The target is a rhodanese domain-containing protein from Neocallimastigaceae, and the sequence used here may be only one domain of it. Rhodanese domains are best known for handling sulfur.

Target: MGNLISGISNDDRISCEEYNEILKSNKPHVLIDVRPKGAFQAGALENAINIPKADLVDNVERIQDLLKKKAEEVNENEVPLYLICRSGITSSLSIPILKKQGIISKDVKGGLLEWKSKINPQFPI

The site is a patch made mostly of helix. One stretch, D55 to D65, is rich in acids but also holds R62. Beside it lie the strand residues N50 and I51, the loop residue P52, and a second helical segment, K99 to Q101, that ends at G102. The binder is an antibody Fv, a heavy and a light variable domain. Structures and outcomes alike are computed, from a model's own scoring of the interface, and nothing here has been measured.

Starting heavy and light chains: VH: EVKLQESGPSLVKPSQTLSLTCSVTGDSVTSGAWSWIRQFPGNRLEYMGFVYHDGETYYNPSLKSRISITRDTSKNQYYLDLNSVTTEDTAVYYCANRRSSYWGQGTTVTVSS VL: DIELTQSPATLSVTPGNSVSISCRASQSLRRINGLNQLFWYQQKSHESPRLLIKYASTLESGIPSRFSGSGSGTDFTLSINSVETEDLAVYFCQQSVDLNRTFGGGTKLEIK

Structure prediction before any mutation:
């Protein structure tokens, strides 16, 4: 049983290794980095769009448009939304925020710290 | 408390650019999203566009390339520029936060020769 | 563009009676989890609009409980129970399901 009492289940999260395979396989998706602007400018994944957690609700229509456009580009009904932050805490808290607004998402467990540790030691974080 | 206040000219001639300022207190224009909305004679309301926390914008397609929304983060202000105005642009212009929970008082702009 | 059609255009009511205002959308305003992106505003003469109802049915803080919203998908209703003289205003619905937000044409409430 992988269900968490905190309202987030393991089904809502992917590992850095799983996300790296998504990138290597060119699977269509949208990635949102929910860190503050300053942290994002200091170093971020190339395909990420920066929308800090505090700004997510104000950007709901924009997020919906990004997902729709990506799905249209690849002739799919939908594409997944992934969230990332520094350690996985802020991104995990962002999942229920977006769900209350009607947007389904998953986050990258362990965030950019684990990305640096396991995937890219040269990542500037 | 968040407060918004519009300022700018009340009369603009056709073919000129309408330029308005929204001054924001109680919140930062670098957080959230900020909009311009106008109300025509006869009460019809129209969203004109938004500027987001990161400076990205969205513009109503009906305004196409005539509209620009910019900001000055050091003054905590954001701006509307509407080019090539006609009498059809005569309206009350409001600034508001994206959730429309805070509105300015509005400023009447008449486009007339 | 998502069109919002309000009816009636004008209402006249005696204080103490109840009214309903309709808003019909040209396409569904409902997100995947069932949340309807429909909002109601009140505008009194010489004032900016005031948010009354969020997400079709959630009352904004500080709004009297005689206001309520209902509906889902494409058909929505604003109800005012026991209308008061201060309710004289124009009422607008508004959708936020996509970036191109639109308003209904408004309903003028007149008090007898």
């Amino acid at each position: 049983m992988g269900n968490l009492i905190s309202g987030i289940s393991n089904d809502d999260r992917i590992s850095c290794e799983e996300y790296n395979e998504i990138l290597k396989s060119n699977k269509p998706h949208v990635l949102i980095d929910v860190r503050p602007k300053g942290a994002f400018q200091a170093g971020a994944l190339e395909n990420a769009i920066n929308i800090p957690k505090a700004d997510l609700v104000d950007n709901v229509e924009r997020i919906q448009d990004l997902l729709k456009k990506k799905a249209e580009e690849v002739n799919e009904n939908e594409v997944p939304l992934y969230l990332i932050c520094r350690s996985g805490i802020t991104s995990s808290l962002s999942i229920p925020i977006l769900k209350k607004q009607g947007i389904i998402s998953k986050d990258v467990k362990g965030g950019l710290l684990e990305w640096k540790s396991k995937i890219n030691p040269q990542f500037p974080i | 408390e968040v407060k918004l206040q519009e300022s700018g000219p009340s009369l603009v001639k056709p073919s000129q650019t309408l330029s308005l300022t929204c001054s924001v207190t109680g919140d930062s224009v670098t957080s959230g999203a900020w909009s311009w909305i106008r109300q025509f004679p006869g009460n019809r309301l129209e969203y004109m566009g938004f500027v987001y926390h990161d400076g990205e914008t969205y513009y109503n397609p009906s305004l196409k390339s005539r509209i620009s929304i910019t900001r000055d983060t050091s003054k905590n202000q954001y701006y509307l520029d509407l080019n090539s105005v006609t009498t059809e642009d005569t309206a009350v212009y409001y600034c508001a936060n994206r959730r429309s929970s805070y509105w300015g008082q509005g400023t009447t702009v008449t486009v007339s020769s | 563009d998502i069109e919002l059609t309000q009816s009636p255009a004008t209402l006249s009511v005696t204080p103490g009676n109840s009214v309903s205002i309709s808003c019909r959308a040209s396409q569904s305003l409902r997100r995947i989890n069932g949340l309807n992106q429909l909002f109601w505003y009140q505008q009194k003469s010489h004032e900016s609009p005031r948010l009354l109802i969020k997400y079709a049915s959630t009352l904004e803080s500080g709004i009297p409980s005689r206001f309520s919203g209902s509906g889902s998908g494409t058909d929505f209703t604003l109800s005012i129970n026991s209308v008061e003289t201060e309710d004289l205003a124009v009422y607008f619905c508004q959708q936020s399901v996509d970036l191109n937000r639109t308003f209904g044409g408004g309903t003028k409430l007149e008090i007898k």

Residues are numbered sequentially along each chain as shown, not by an antibody scheme. The starting design is the first parent sequence; a candidate that the model prefers replaces it.

The first candidate carries three edits: heavy D54G, light R31H and light L99I. In CDR-H2, heavy D54 forms a salt bridge with target R62. In CDR-L1, light R31 hydrogen-bonds to the backbone of Q101 and packs against G102. In CDR-L3, light L99 packs on E61, R62 and D65. The candidate is far less likely to bind, by the model, and the parent sequence stays. No reliable placement on the site emerges, so there are no new contacts to read. Glycine has no charge to offer R62, which may be part of the loss.

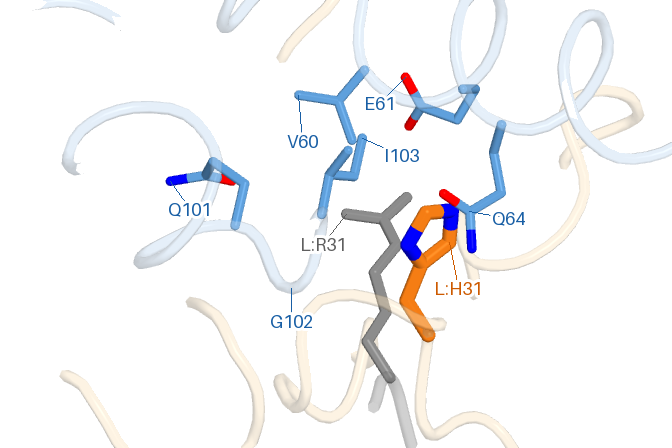
Light R31H, laid onto the parent's pose, with target residues V60, E61, Q64, Q101, G102 and I103. In every panel, a dashed line is a polar contact in that particular model; the text follows the consensus of the predictions, so the two can differ.

The next candidate pairs heavy A33V with light T58D. Heavy A33, in CDR-H1, only grazes target D58, and light T58, in CDR-L2, has no lasting contact with the target. The candidate is predicted to bind far worse, so the parent sequence is unchanged. The model finds no trustworthy pose, and the parent's contacts do not explain so large a drop.

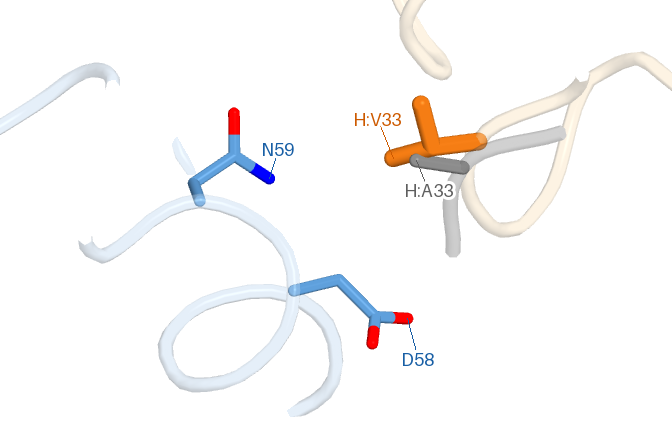
Heavy A33V, with target residues D58 and N59.

Three heavy-chain edits come next: A33K, Y52E and H53F. A33 again sits lightly against D58. Y52 packs on N59 and R62. H53 hydrogen-bonds to the backbone of N50 and to N59, and packs on I51, P52 and D55. By the model, this candidate is far less likely to bind, and the parent sequence is kept. Its position on the target is left unresolved. Phenylalanine's side chain cannot make the hydrogen bonds that H53 makes, a plausible contributor among three edits.

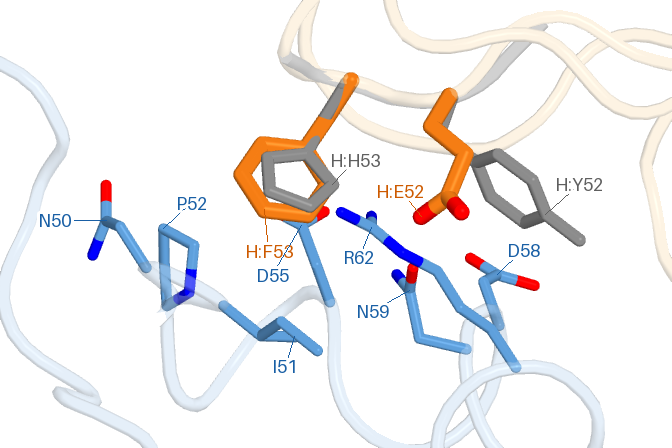
Heavy H53F and Y52E, laid onto the parent's pose, with target residues N50, I51, P52, D55, D58, N59 and R62.

Another candidate combines heavy Y52R with light L35W and light Y55I. Heavy Y52 packs on N59 and R62, light L35 lightly touches K100 and Q101, and light Y55, in CDR-L2, hydrogen-bonds to Q101. The prediction is far worse binding, and the parent sequence carries on. Again the model commits to no pose. Heavy R52 would bring a positive charge toward target R62, so repulsion may play a part.

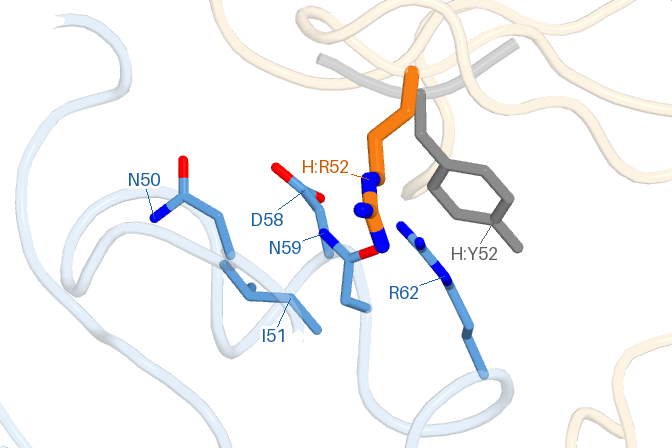
Heavy Y52R, laid onto the parent's pose, with target residues N50, I51, D58, N59 and R62.

Heavy G32Y, heavy A33F and light R31S are tried together. Heavy G32 gives a hydrogen bond from its own backbone to target D55, its neighbor A33 just reaches D58, and light R31 holds the backbone of Q101 and packs on G102. This candidate, too, is predicted to bind far worse and is set aside. Its pose is too uncertain to interpret. Two large aromatic rings replacing two of the smallest residues could well crowd the site.

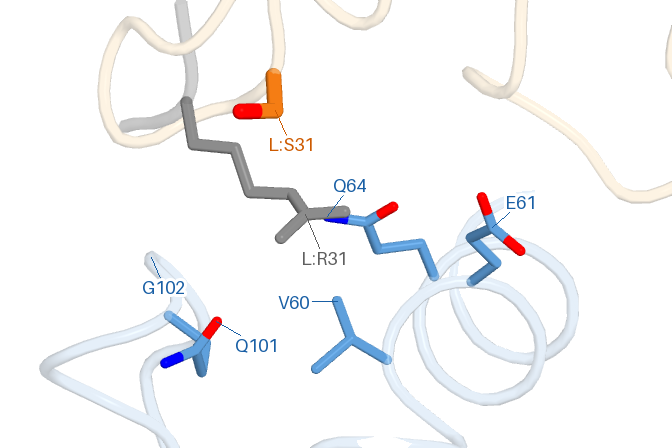
Light R31S, with target residues V60, E61, Q64, Q101 and G102.

The following candidate has heavy R98H, light N36S and light L99K. Heavy R98, in CDR-H3, forms salt bridges with D58 and E61, hydrogen-bonds to the backbones of V57 and D58, and packs on D58. Light N36 has no lasting contact, and light L99 packs on E61, R62 and D65. The candidate is more likely to bind, by the model, and becomes the parent sequence. H98 keeps packing on D58 and hydrogen-bonds to E61, while the unedited heavy R99 now packs on D58 as well. Light K99 retains all of L99's packing and adds a salt bridge with D65. That pairing of opposite charges may help, though the three edits are not separated.

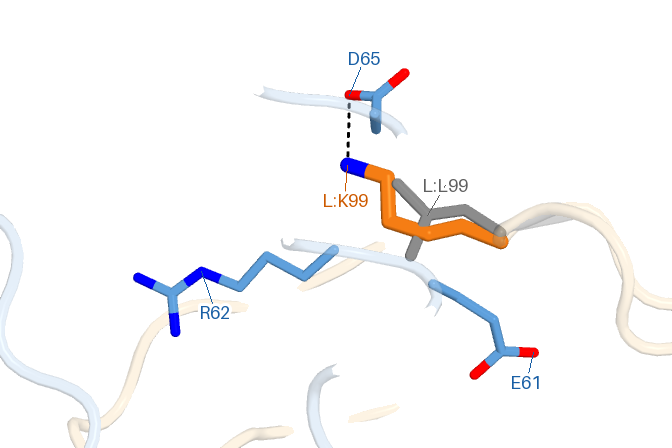
Light L99K, with target residues E61, R62 and D65.

On this new parent, the next edits are heavy Y52N, heavy D54N and light S96T. Y52 packs on N59 and R62, D54 is in its salt bridge with R62, and light S96, in CDR-L3, lightly meets E61. The outcome is a far worse prediction, and the parent sequence holds its place. No dependable pose is returned. Asparagine is neutral, so the charge pairing of D54 with R62 is presumably lost.

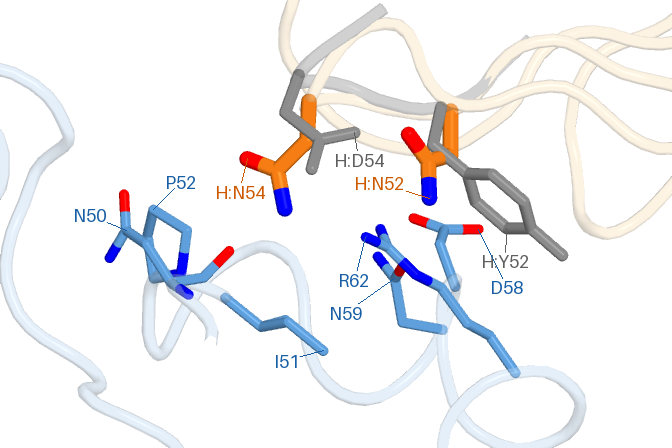
Heavy Y52N and D54N, laid onto the parent's pose, with target residues N50, I51, P52, D58, N59 and R62.

The same heavy pair, Y52N and D54N, returns with a different light-chain partner, Q37E. Light Q37, in CDR-L1, makes only slight contact with Q101. By the model, the candidate is far less likely to bind, and the parent sequence remains. Here as well the docked position is not credible. The heavy pair is common to both failures, which makes it a suspect, but neither candidate tests it alone.

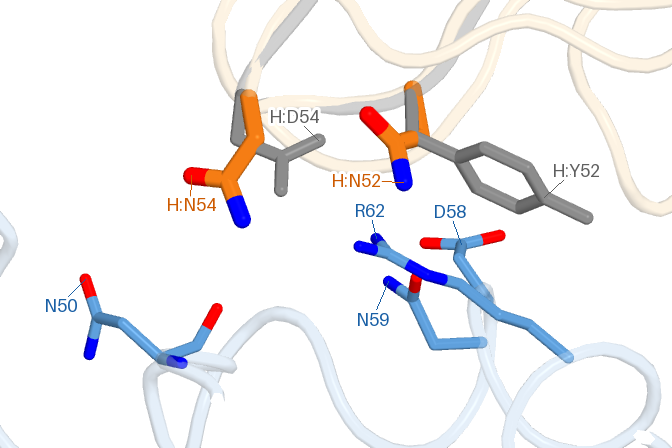
Heavy Y52N and D54N, laid onto the parent's pose, with target residues N50, D58, N59 and R62.

Heavy S31D and light R31Y form the next candidate. Heavy S31 lies near target D55 with little contact. Light R31 now hydrogen-bonds to Q64 and to the backbone of Q101, and packs on Q64 and G102. Binding is predicted to be far worse, and the parent sequence is retained. The model offers no firm pose. Heavy D31 would place a negative charge near the negative D55, a likely source of repulsion.

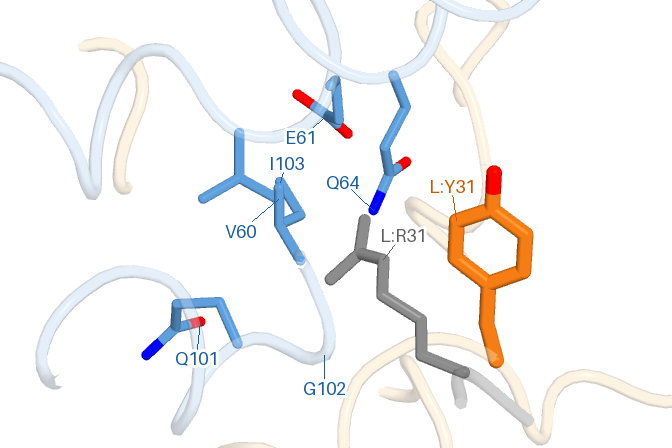
Light R31Y, with target residues V60, E61, Q64, Q101, G102 and I103.

Then come three heavy edits, G32N, D54E and H98F. G32 supplies its backbone hydrogen bond to D55, D54 pairs with R62, and H98 packs on D58 and hydrogen-bonds to E61. The candidate is far less likely to bind, by the model, and the parent sequence stands. Its pose cannot be trusted. D54E preserves the negative charge, so loss of charge is not the explanation here; the added side chain at 32 may be poorly tolerated.

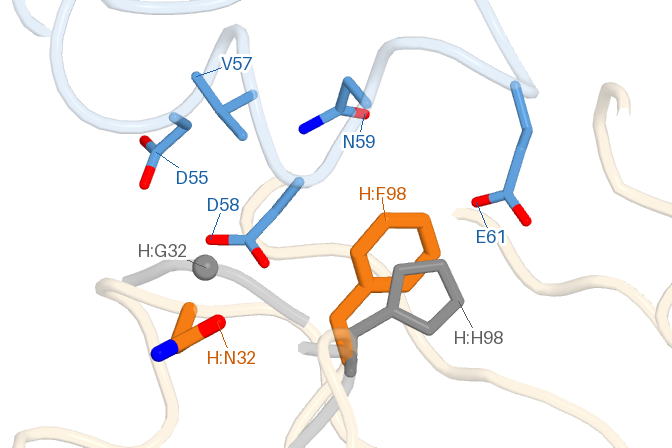
Heavy H98F and G32N, laid onto the parent's pose, with target residues D55, V57, D58, N59 and E61.

Heavy D54N joins light D98Q and light R101G. Heavy D54 is bonded to R62, light D98 lightly touches E61, and light R101, in CDR-L3, forms a salt bridge with E61. The model predicts far worse binding, and the parent sequence is not replaced. No clear pose is found. Two charged partners, one for R62 and one for E61, are removed at once, which probably weakens the hold on the helix.

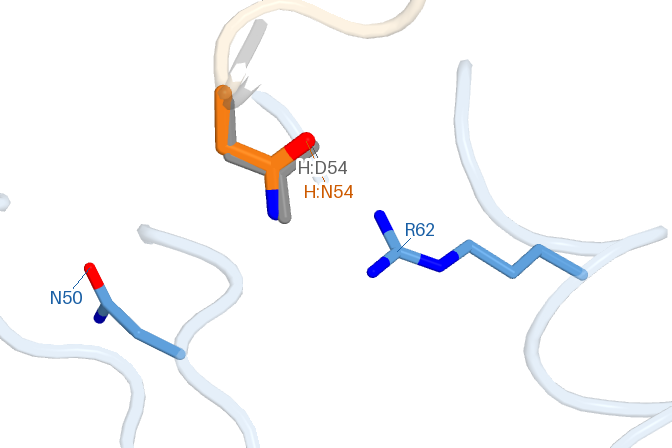
Heavy D54N, laid onto the parent's pose, with target residues N50 and R62.

The next edits are heavy H53N, light I32L and light K99I. Heavy H53 packs on I51, P52 and D55 and hydrogen-bonds to N59. Light I32 packs on I104, and light K99 packs on E61, R62 and D65 with its salt bridge to D65. This candidate is predicted to bind better and becomes the parent sequence. Heavy N53 hydrogen-bonds to both D55 and N59 but packs only on D55. Light L32 has slighter contact than I32, I99 keeps the packing without the salt bridge, and the unedited light S96 packs on E61. A small polar side chain seems to suit heavy 53, though the gain belongs to the set.

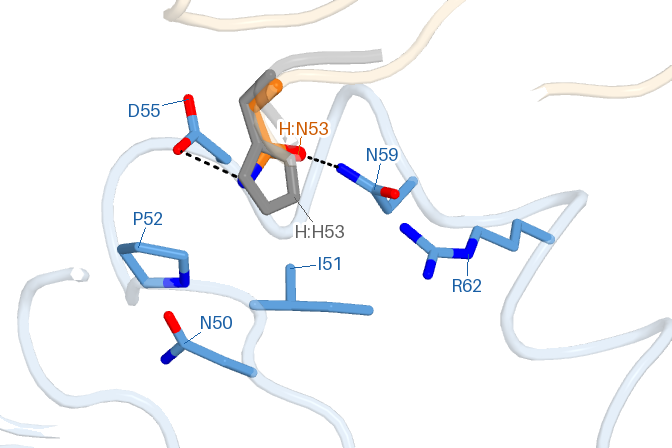
Heavy H53N, with target residues N50, I51, P52, D55, N59 and R62.

Two heavy edits follow, E56D and H98G. E56, in CDR-H2, packs on R62, and H98 packs on D58 and hydrogen-bonds to E61. The candidate is more likely to bind, by the model, and is the new parent sequence. D56 packs on R62 and also forms a salt bridge with it, a sensible match of charges. G98 has no lasting contact. Elsewhere, N53 gains a hydrogen bond to the backbone of N50 but loses the one to D55, light R31 engages Q64, and both Y52's packing on N59 and S96's on E61 disappear.

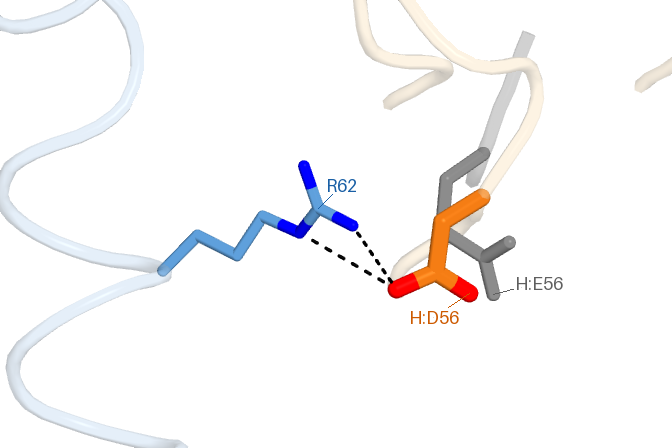
Heavy E56D, with target residue R62.

Heavy N53H and light L32I, which restore two starting residues, are combined with light Q37Y. Heavy N53 hydrogen-bonds to N59 and to the backbone of N50, and packs on D55. L32 scarcely meets G102, and Q37 has no lasting contact. The candidate is predicted to bind far worse, and the parent sequence stays. Yet H53 keeps those hydrogen bonds and adds packing on I51 and P52, I32 packs on G102, Y37 packs on and hydrogen-bonds to Q101, and heavy Y52 regains N59. The contacts do not explain the drop.

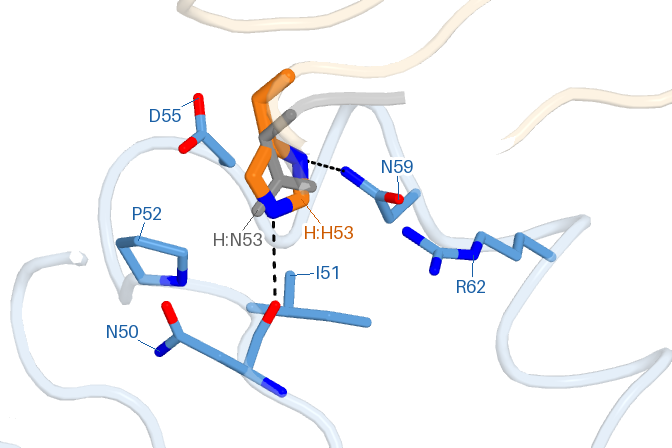
Heavy N53H, with target residues N50, I51, P52, D55, N59 and R62.

Heavy A33R, heavy N53Y and light S96Y are the next set. Heavy A33 skims D58, N53 has the contacts just described, and light S96 barely meets E61. By the model, the candidate is far less likely to bind, and the parent sequence is unchanged. There is no settled pose to inspect. All three edits install much larger side chains, so crowding is a reasonable guess.

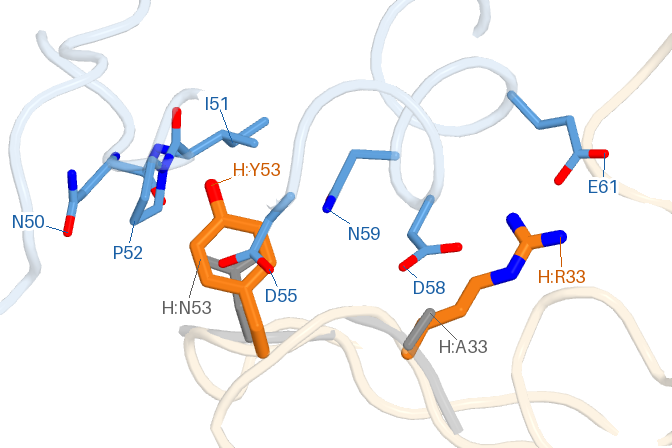
Heavy N53Y and A33R, laid onto the parent's pose, with target residues N50, I51, P52, D55, D58, N59 and E61.

The best design overall is therefore the parent sequence that gained heavy E56D and H98G. It is predicted to bind far better than the start, from which it differs by heavy H53N, E56D and R98G and light I32L, N36S and L99I.

Best heavy and light chains: VH: EVKLQESGPSLVKPSQTLSLTCSVTGDSVTSGAWSWIRQFPGNRLEYMGFVYNDGDTYYNPSLKSRISITRDTSKNQYYLDLNSVTTEDTAVYYCANGRSSYWGQGTTVTVSS VL: DIELTQSPATLSVTPGNSVSISCRASQSLRRLNGLSQLFWYQQKSHESPRLLIKYASTLESGIPSRFSGSGSGTDFTLSINSVETEDLAVYFCQQSVDINRTFGGGTKLEIK

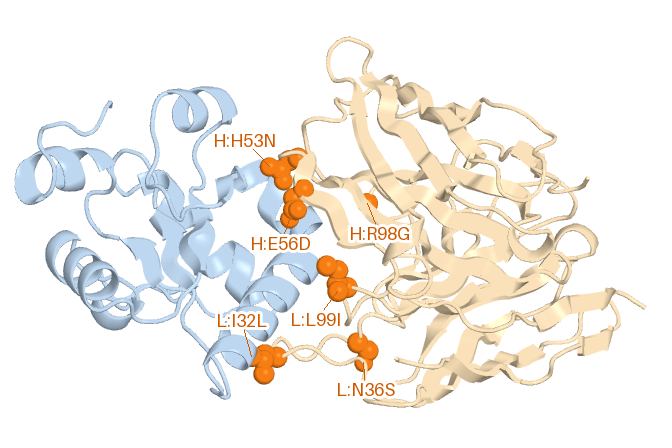
The whole final complex, with the target in pale blue, the binder in pale orange and the side chains that differ from the start as orange spheres.

What the predictions favor at this site is a set of charge pairs around a mixed helix. Target R62 wants acids: heavy D54 and D56 both pair with it, and every candidate that changes D54 fares far worse, though always alongside other edits. The target's acids want bases: heavy R99 pairs with D58, and light R101 with E61. Heavy R98 also meets these acids, yet the design improves in sets that replace it with histidine and then glycine, so a salt bridge is not worth keeping for its own sake. Heavy Y52 is best left aromatic, since glutamate, arginine and asparagine all appear in failed sets. Heavy 53 favors a small polar residue; asparagine does well, while phenylalanine, tyrosine and a return to histidine accompany losses. Heavy G32 and A33 are best kept small, as every larger replacement comes in a failed set. Light R31 should stay, its three replacements having all failed in company. Light 99 needs a side chain that packs on E61, R62 and D65, and either lysine or isoleucine can serve. Avoid bulk at heavy 32 and 33, a positive charge facing R62, and a negative one facing D55. Because edits were nearly always grouped, these are leanings to be tested one at a time, not rules.